# Nanobody binders of the distal tail protein Dit

A tyrosine on a strand, offering both its aromatic ring and its backbone to a partner, marks this site on Dit, the distal tail protein of an unclassified Clostridium. The binder is a nanobody (VHH). All structures and binding outcomes here come from computation, not measurement.

Target sequence: MKATSIIFNNRDSVEDFGLYLAESPSIPLSIEETESIVVEGRSGTLTRKLGTYKDKKIRCKFRLLSKEDFTRKVDRIIEWLNIIEDSDLIFEFDNEVKYKVKVVNCSEDIQKQLNFYGDFDVEFVCDPFKYPIYNDIITTNQKNTVLYNNGTYKSEPYIKMIGSGNITISVNGKTTIINNVSEYIELDSMYFLCKKGLTNEMLKMNGDFPIFEVGNNTISITGNVTSVEINMRTRFL

Starting nanobody: EVQLVESGGGLVQAGGSLRLSCVASGIRFRYAALAWYRQPPGNERDWVATINRGDPAYADSVKGRFTVSRDNAKNTLYLQMNSLEPEDTATYYCWDQRNNIWGQGTLVTVSS

A model of the two together, with the target as the first chain:
Amino acid sequence: MKATSIIFNNRDSVEDFGLYLAESPSIPLSIEETESIVVEGRSGTLTRKLGTYKDKKIRCKFRLLSKEDFTRKVDRIIEWLNIIEDSDLIFEFDNEVKYKVKVVNCSEDIQKQLNFYGDFDVEFVCDPFKYPIYNDIITTNQKNTVLYNNGTYKSEPYIKMIGSGNITISVNGKTTIINNVSEYIELDSMYFLCKKGLTNEMLKMNGDFPIFEVGNNTISITGNVTSVEINMRTRFL
Amino acid sequence: EVQLVESGGGLVQAGGSLRLSCVASGIRFRYAALAWYRQPPGNERDWVATINRGDPAYADSVKGRFTVSRDNAKNTLYLQMNSLEPEDTATYYCWDQRNNIWGQGTLVTVSS
Repeated sequence: MKATSIIFNNRDSVEDFGLYLAESPSIPLSIEETESIVVEGRSGTLTRKLGTYKDKKIRCKFRLLSKEDFTRKVDRIIEWLNIIEDSDLIFEFDNEVKYKVKVVNCSEDIQKQLNFYGDFDVEFVCDPFKYPIYNDIITTNQKNTVLYNNGTYKSEPYIKMIGSGNITISVNGKTTIINNVSEYIELDSMYFLCKKGLTNEMLKMNGDFPIFEVGNNTISITGNVTSVEINMRTRFL
Repeated sequence: EVQLVESGGGLVQAGGSLRLSCVASGIRFRYAALAWYRQPPGNERDWVATINRGDPAYADSVKGRFTVSRDNAKNTLYLQMNSLEPEDTATYYCWDQRNNIWGQGTLVTVSS
């Protein structure tokens, strides 16, 4: 029987630490944040959807394949789980996507839990979305293209256009104009940045930042543009 | 190694029909984002049709005349072109979005 592993923080739980999943983890549904609205003179509440989602908490139960060199293994496991920055979590059963883990909550004493119970629990506090592990960046010289967002939610792309002068980009008929571009311009819809490297170029920009809807997105670029780099920033609920 | 190979192009009279094929290898075809583009002589490459997860979409200039389909068992994308017009004359390309790979193209010439 094959020991079920995870990949977390660029390490394989089985190959690097001898840890395997004792059971399939329970992965909660993504829960949209809501606001309850009380209507004067009516029973119950109305629900307003906010368009944002709560973090996911994913609990994994681990067992050790072998207690050989146990103390050193435990020290390495603690170091591995003690993250200082967001880290990728990949499950073997869904290995084309990753979770972005922000916080790791562990059993109080991993060594004690493994010795007394043979397992311990880890809770991964993750972004509500899953992200592709594959390359999601497209570079093209086509000014008119249709890009497919195969995610399950709208994405906030990064778009870099190599060119000059006045440039117009339309995504699904929504137009953004950038005036007086020199060499290149970058549009980052995630952070609402129009820039050239470290230089803020927001004053040259007219219109909204592009959004890629789920499914087909029609993109049209006019102006002196020779190359376009697009990070799709695909995401899955 | 991802490869796309188009075929089925040729010379046809206006009002005629052709069926183009794009055979893909080295990809998970069932879930691939695949599209047809065409490049008319002396012009830029233009989007023609896309079919992703059974949901087809078409450029306005070809709606009602062209039908895109895919056969997952044969790893093949098809473009059925009916009621062909001289302005449909172009090299037709298959594109895999995920890998940003183009085929070599197949020439369609529509005579008046």

Residues are numbered sequentially along each chain, not by an antibody scheme. The target's tyrosine is Tyr148, and the starting binder surrounds it with Ala33, Asn52 and Gln97. The binder's Arg28, Arg53 and Arg98 reach the target's loop residues Glu96, Asn150 and Tyr134, respectively.

1. The R53Y, A57T, R98Y mutant, set against the starting design, is a weaker predicted binder. In CDR2, Arg53 hydrogen-bonds to the backbone of target Asn150, whereas Tyr53 finds no lasting partner. Thr57 adds a hydrogen bond to target Asn216, which alanine only grazes. In CDR3, Tyr98 rests on target Tyr134 as the arginine does, and the binder's Tyr31 settles against target Glu96. The loss at position 53 may outweigh the gains, but the three swaps cannot be judged separately. None is kept.

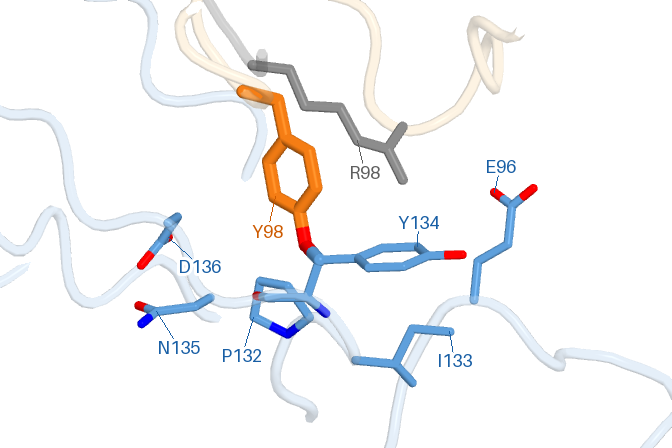
R98Y beside target Glu96, Tyr134 and Asn135, with the old side chain in gray, the new one in orange and target residues in blue. In every panel, a dashed line is a polar contact in that particular model; the text follows the consensus of the predictions, so the two can differ.

2. With N52G, interaction with the target is predicted to be favoured over the starting design. Asn52 in CDR2 lies against target Tyr148, and glycine gives up nearly all of that contact. In exchange, the binder's backbone at Arg53 and Gly54 hydrogen-bonds to Tyr148, and Arg53 leans on target Asn150. Replacing the asparagine plausibly lets the loop bring its main chain up to the tyrosine. This mutant becomes the best design so far.

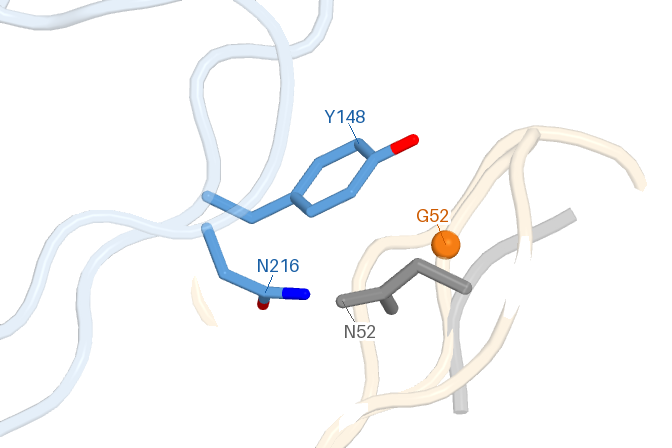
N52G with target Tyr148 and Asn216.

3. For the D55F mutant, the predicted verdict is an impaired binder relative to the best design so far. Asp55 in CDR2 only brushes target Asn216, and Phe55 has no regular contact with the target. The contacts do not explain the drop, though leaving a hydrophobic ring without a partner in place of a water-friendly carboxylate may be costly. Asp55 stays.

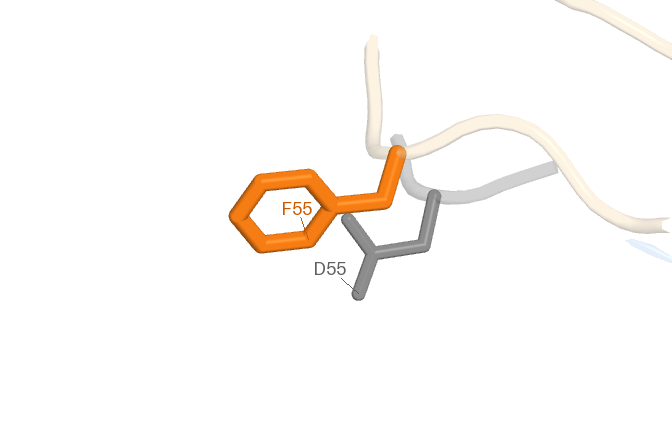
D55F, with no target residue near enough to be drawn.

4. Against the target, the R28N, L34Q, R53D mutant is predicted to perform better than the best design so far. Asp53 stays against target Asn150 and hydrogen-bonds to it through both side chain and backbone, replacing the bond from the Arg53 backbone to target Tyr148. A short carboxylate is a natural acceptor for an asparagine's NH groups. In CDR1, Asn28 makes a hydrogen bond to target Glu96 in place of the arginine's salt bridge. Target Asp94 also joins the interface, forming a salt bridge with the binder's Arg30 and a hydrogen bond and close packing with its Tyr31. Neither leucine nor glutamine at binder position 34 keeps contact with the target. All three swaps are carried forward, with their individual shares unknown.

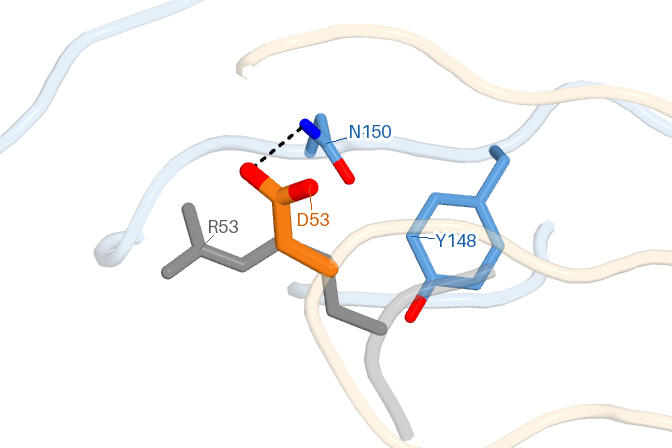
R53D with target Tyr148 and Asn150.

5. The N28K mutant, set against the best design so far, is an equivalent binder in the prediction. Lysine could in principle pair with target Glu96, but it scarcely reaches it. The Asn28 hydrogen bond disappears, as does the bond from the binder's Asp53 side chain to target Asn150, which suggests that neither is essential. Asn28 is retained.

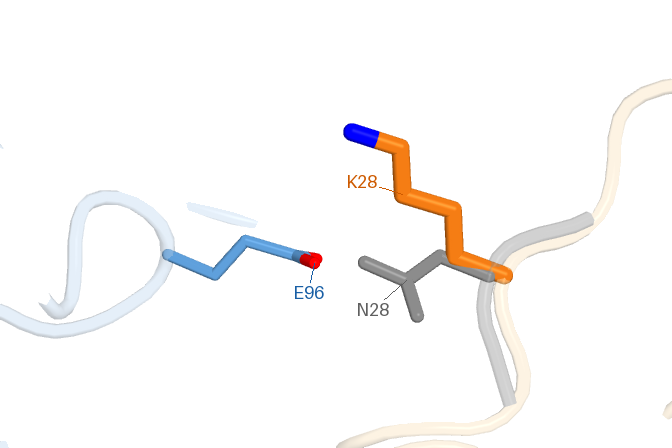
N28K with target Glu96.

6. With N28H, Y31W and Q97L, interaction is expected to be strongly disfavoured compared with the best design so far. The mutant cannot be placed reliably on the target, so only the old contacts are known. Asn28 bonds to target Glu96, while Tyr31 bonds to target Asp94 and nestles among Glu96, Val97, Tyr134 and Phe236. Gln97 in CDR3 lies across target Ile138, Leu147 and Tyr148 and hydrogen-bonds to the Tyr148 backbone. A leucine side chain cannot make that bond, but this mutant alone does not show which swap does the damage. All are dropped.

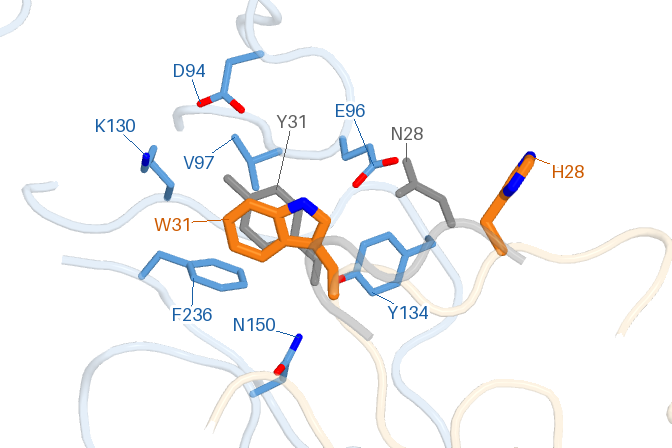
Y31W and N28H with target Asp94, Glu96, Val97, Tyr134 and Phe236.

7. For the Q97I mutant, the computed verdict is a severely impaired binder next to the best design so far. Isoleucine keeps the hydrophobic contact with target Ile138 and Leu147 but loses both the packing and the backbone hydrogen bond at Tyr148. The binder's Tyr37, Trp47 and Thr50 pick up contacts with target Gln142, Thr145 and Val146, while CDR1 loses its polar links to target Asp94 and Glu96. This single swap isolates position 97: the glutamine's amide appears to hold the binder in register on the strand in a way that hydrophobic contact cannot. Gln97 stays.

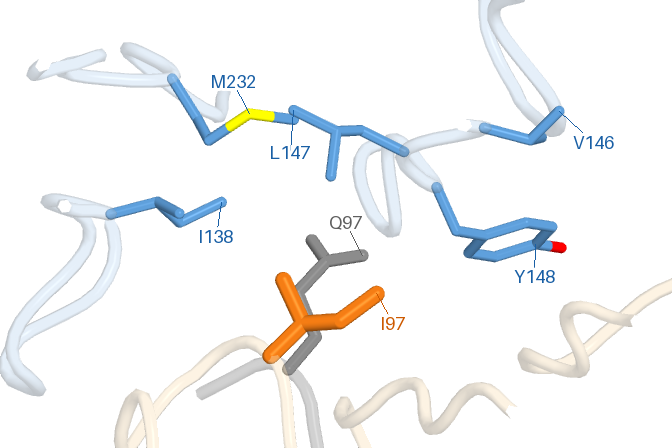
Q97I with target Ile138, Leu147 and Tyr148.

8. Against the target, the Y31L, A32M, G52V mutant is modelled to perform on par with the best design so far. Leu31 gives up the tyrosine's whole patch, Met32 loses alanine's faint touch on target Asn150, and the binder's Asn28 and Arg30 lose their bonds to target Glu96 and Asp94. Val52, however, sits against target Tyr148, so this position can accommodate more than glycine. In the framework, Tyr37 and Arg45 meet target Thr145 and Gln142, while Trp47 leaves target Asn216. Gains and losses may cancel, and the swaps are not adopted.

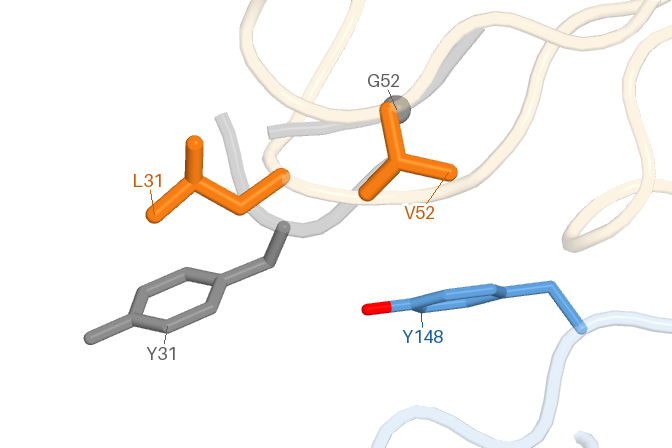
Y31L and G52V with target Tyr148, the old binder laid onto the new pose.

9. The R30E, D53R mutant, set against the best design so far, is a far weaker predicted binder. Glu30 loses the arginine's salt bridge to target Asp94, and the binder's Asn28 and Tyr31 lose their bonds to target Glu96 and Asp94. Arg53 returns to its earlier arrangement, bonding through its backbone to target Tyr148 and only leaning on Asn150. Repulsion between Glu30 and the acidic target loop is a reasonable inference, although the reversal at position 53 may also contribute. Both swaps are discarded.

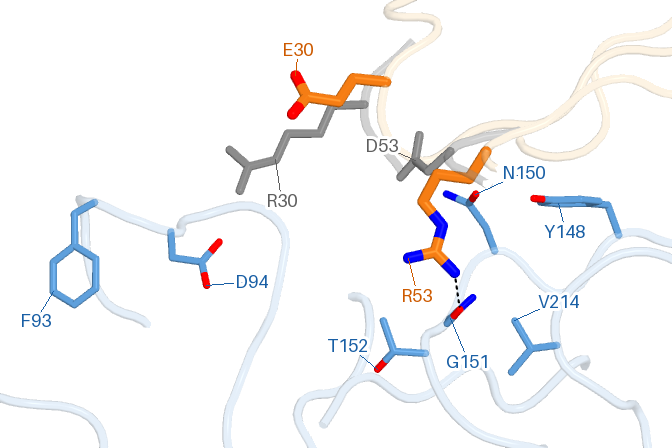
D53R and R30E with target Phe93, Asp94, Tyr148 and Asn150.

10. With Y31L alone, predicted interaction is essentially unaffected relative to the best design so far. Leucine keeps only target Glu96 from the tyrosine's patch, and its backbone bonds to target Asn150. The binder's Asn28, Arg30 and Trp47 lose their links to target Glu96, Asp94 and Asn216. Meanwhile its Thr50 meets target Val146, and its Asp53 backbone bonds to target Tyr148. Tyr31 therefore looks replaceable despite its extensive contacts, perhaps because CDR2 compensates. With no gain from the swap, the tyrosine remains.

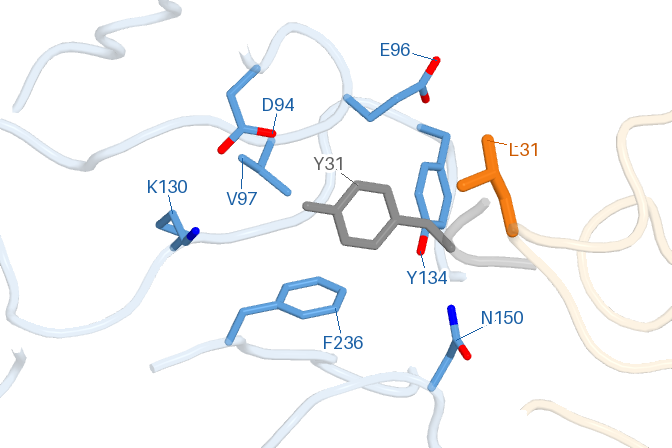
Y31L with target Asp94, Glu96, Tyr134, Asn150 and Phe236.

11. For the G54R, Q97N mutant, the predicted verdict is a greatly impaired binder compared with the best design so far. No dependable complex emerges. Both swaps affect partners of target Tyr148, since Gly54 bonds to it through the main chain and Gln97 bonds to its backbone. Asparagine keeps the amide but is one methylene shorter and may fall short, while arginine may distort the CDR2 loop. Either could be responsible, and neither is kept.

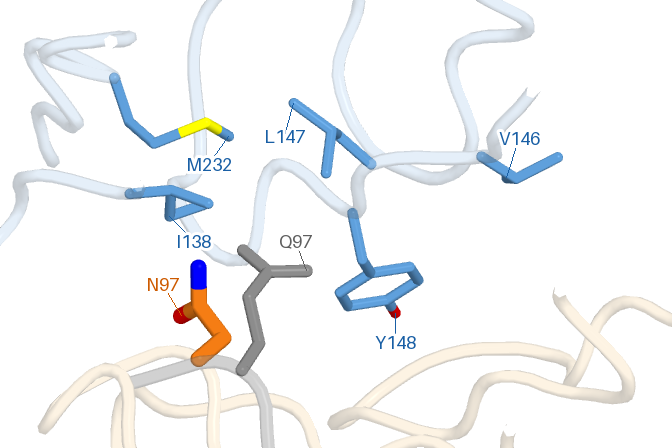
Q97N with target Ile138, Val146, Leu147 and Tyr148.

12. Against the target, the A32H, D53Q, Q97F mutant is expected to perform far worse than the best design so far. Its placement is too uncertain to reveal new contacts. Before the swaps, Ala32 skims target Asn150 and Asp53 hydrogen-bonds to it, so larger residues might crowd that spot. Phe97 has no side-chain group that can hydrogen-bond to the backbone of target Tyr148. That fits the Q97I result, though the other two swaps may add to the loss. The mutant is set aside.

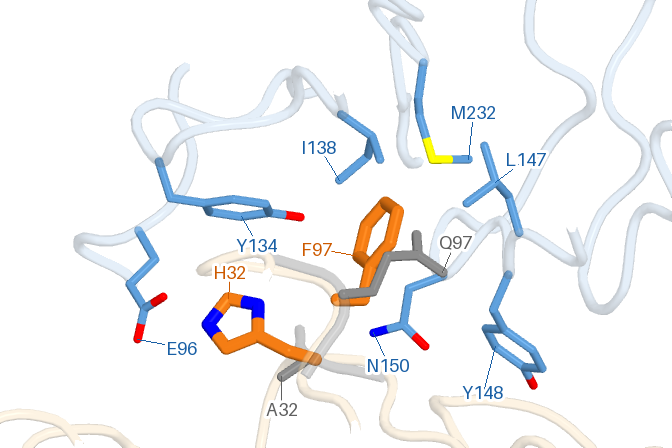
Q97F and A32H with target Ile138, Leu147, Tyr148 and Asn150, the mutant laid onto the earlier design's pose.

13. The R30N, A33V mutant, set against the best design so far, is a stronger predicted binder. In CDR1, Ala33 touches target Tyr148, and valine's extra methyl groups extend that packing to Asn150. Asn30 gives up the salt bridge to target Asp94 and only grazes Glu96, so the bridge appears dispensable. A snugger fit at position 33 is the likelier source of the gain, but neither swap is tested alone. Both are carried forward.

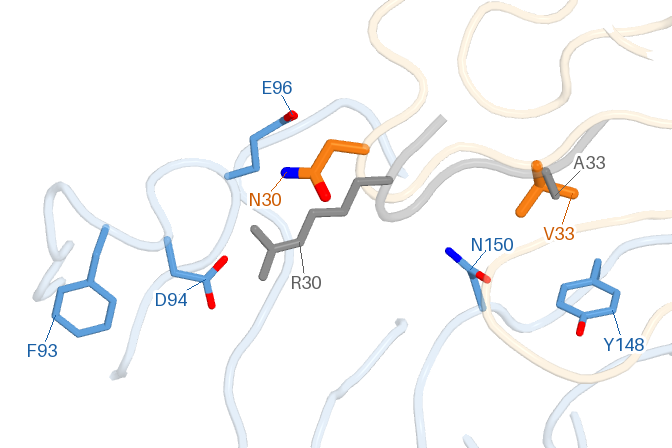
A33V and R30N with target Asp94, Glu96, Tyr148 and Asn150.

14. With N28Y and Q97F, interaction is predicted to be heavily disfavoured relative to the best design so far. The mutant has no trustworthy bound arrangement. The swaps remove the amides that bond to target Glu96 and to the backbone of target Tyr148. Since N28K is tolerated and Q97I is not, position 97 is the more probable cause. Neither swap is kept.

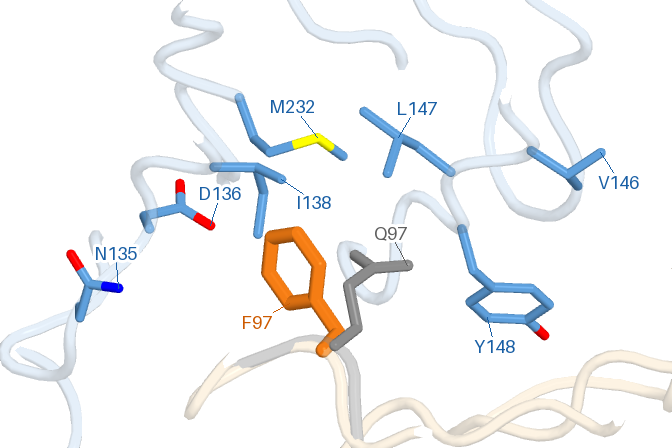
Q97F with target Ile138, Leu147 and Tyr148, the mutant laid onto the earlier design's pose.

The best design overall is mutant 13, which carries R28N, R30N, A33V, L34Q, N52G and R53D. It is predicted to bind far better than the starting nanobody, and its interface is modelled with confidence.

Final nanobody: EVQLVESGGGLVQAGGSLRLSCVASGINFNYAVQAWYRQPPGNERDWVATIGDGDPAYADSVKGRFTVSRDNAKNTLYLQMNSLEPEDTATYYCWDQRNNIWGQGTLVTVSS

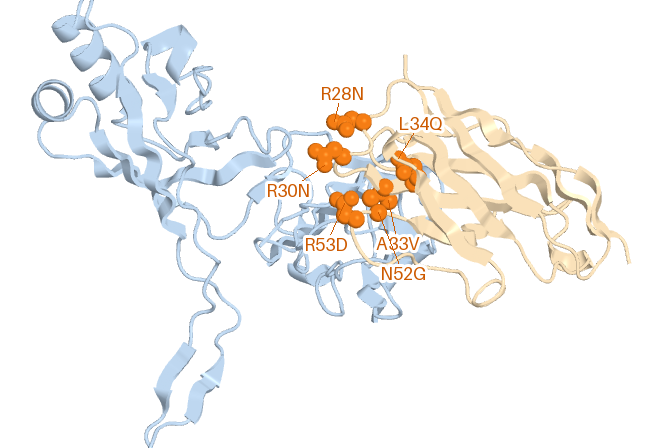
The whole final complex, with the target in pale blue, the binder in pale orange and the side chains that differ from the start as orange spheres.

The predictions favour a binder built around target Tyr148 and Asn150. The clearest preference is for glutamine at binder position 97, which lies over target Leu147 and Tyr148 and bonds to the strand's backbone. Around it they favour a small hydrophobic residue such as valine at 33 and a CDR2 whose main chain can reach Tyr148, here with glycines at 52 and 54. Aspartate at 53 suits target Asn150, although the evidence for it and for Val33 comes from combined swaps.

At the edges of the final interface, the binder's Trp47 covers target Val146 and Asn216, its Arg98 pairs with target Glu96 and rests on Tyr134, and its Asn100 bonds to the backbone of target Thr139. The CDR1 contacts with the acidic target loop are more forgiving, accepting lysine at 28, asparagine at 30 or leucine at 31.

Above all, the predictions argue against replacing the binder's Gln97, as every mutant lacking it fares far worse. They also disfavour phenylalanine at 55, and glutamate at 30 combined with arginine at 53.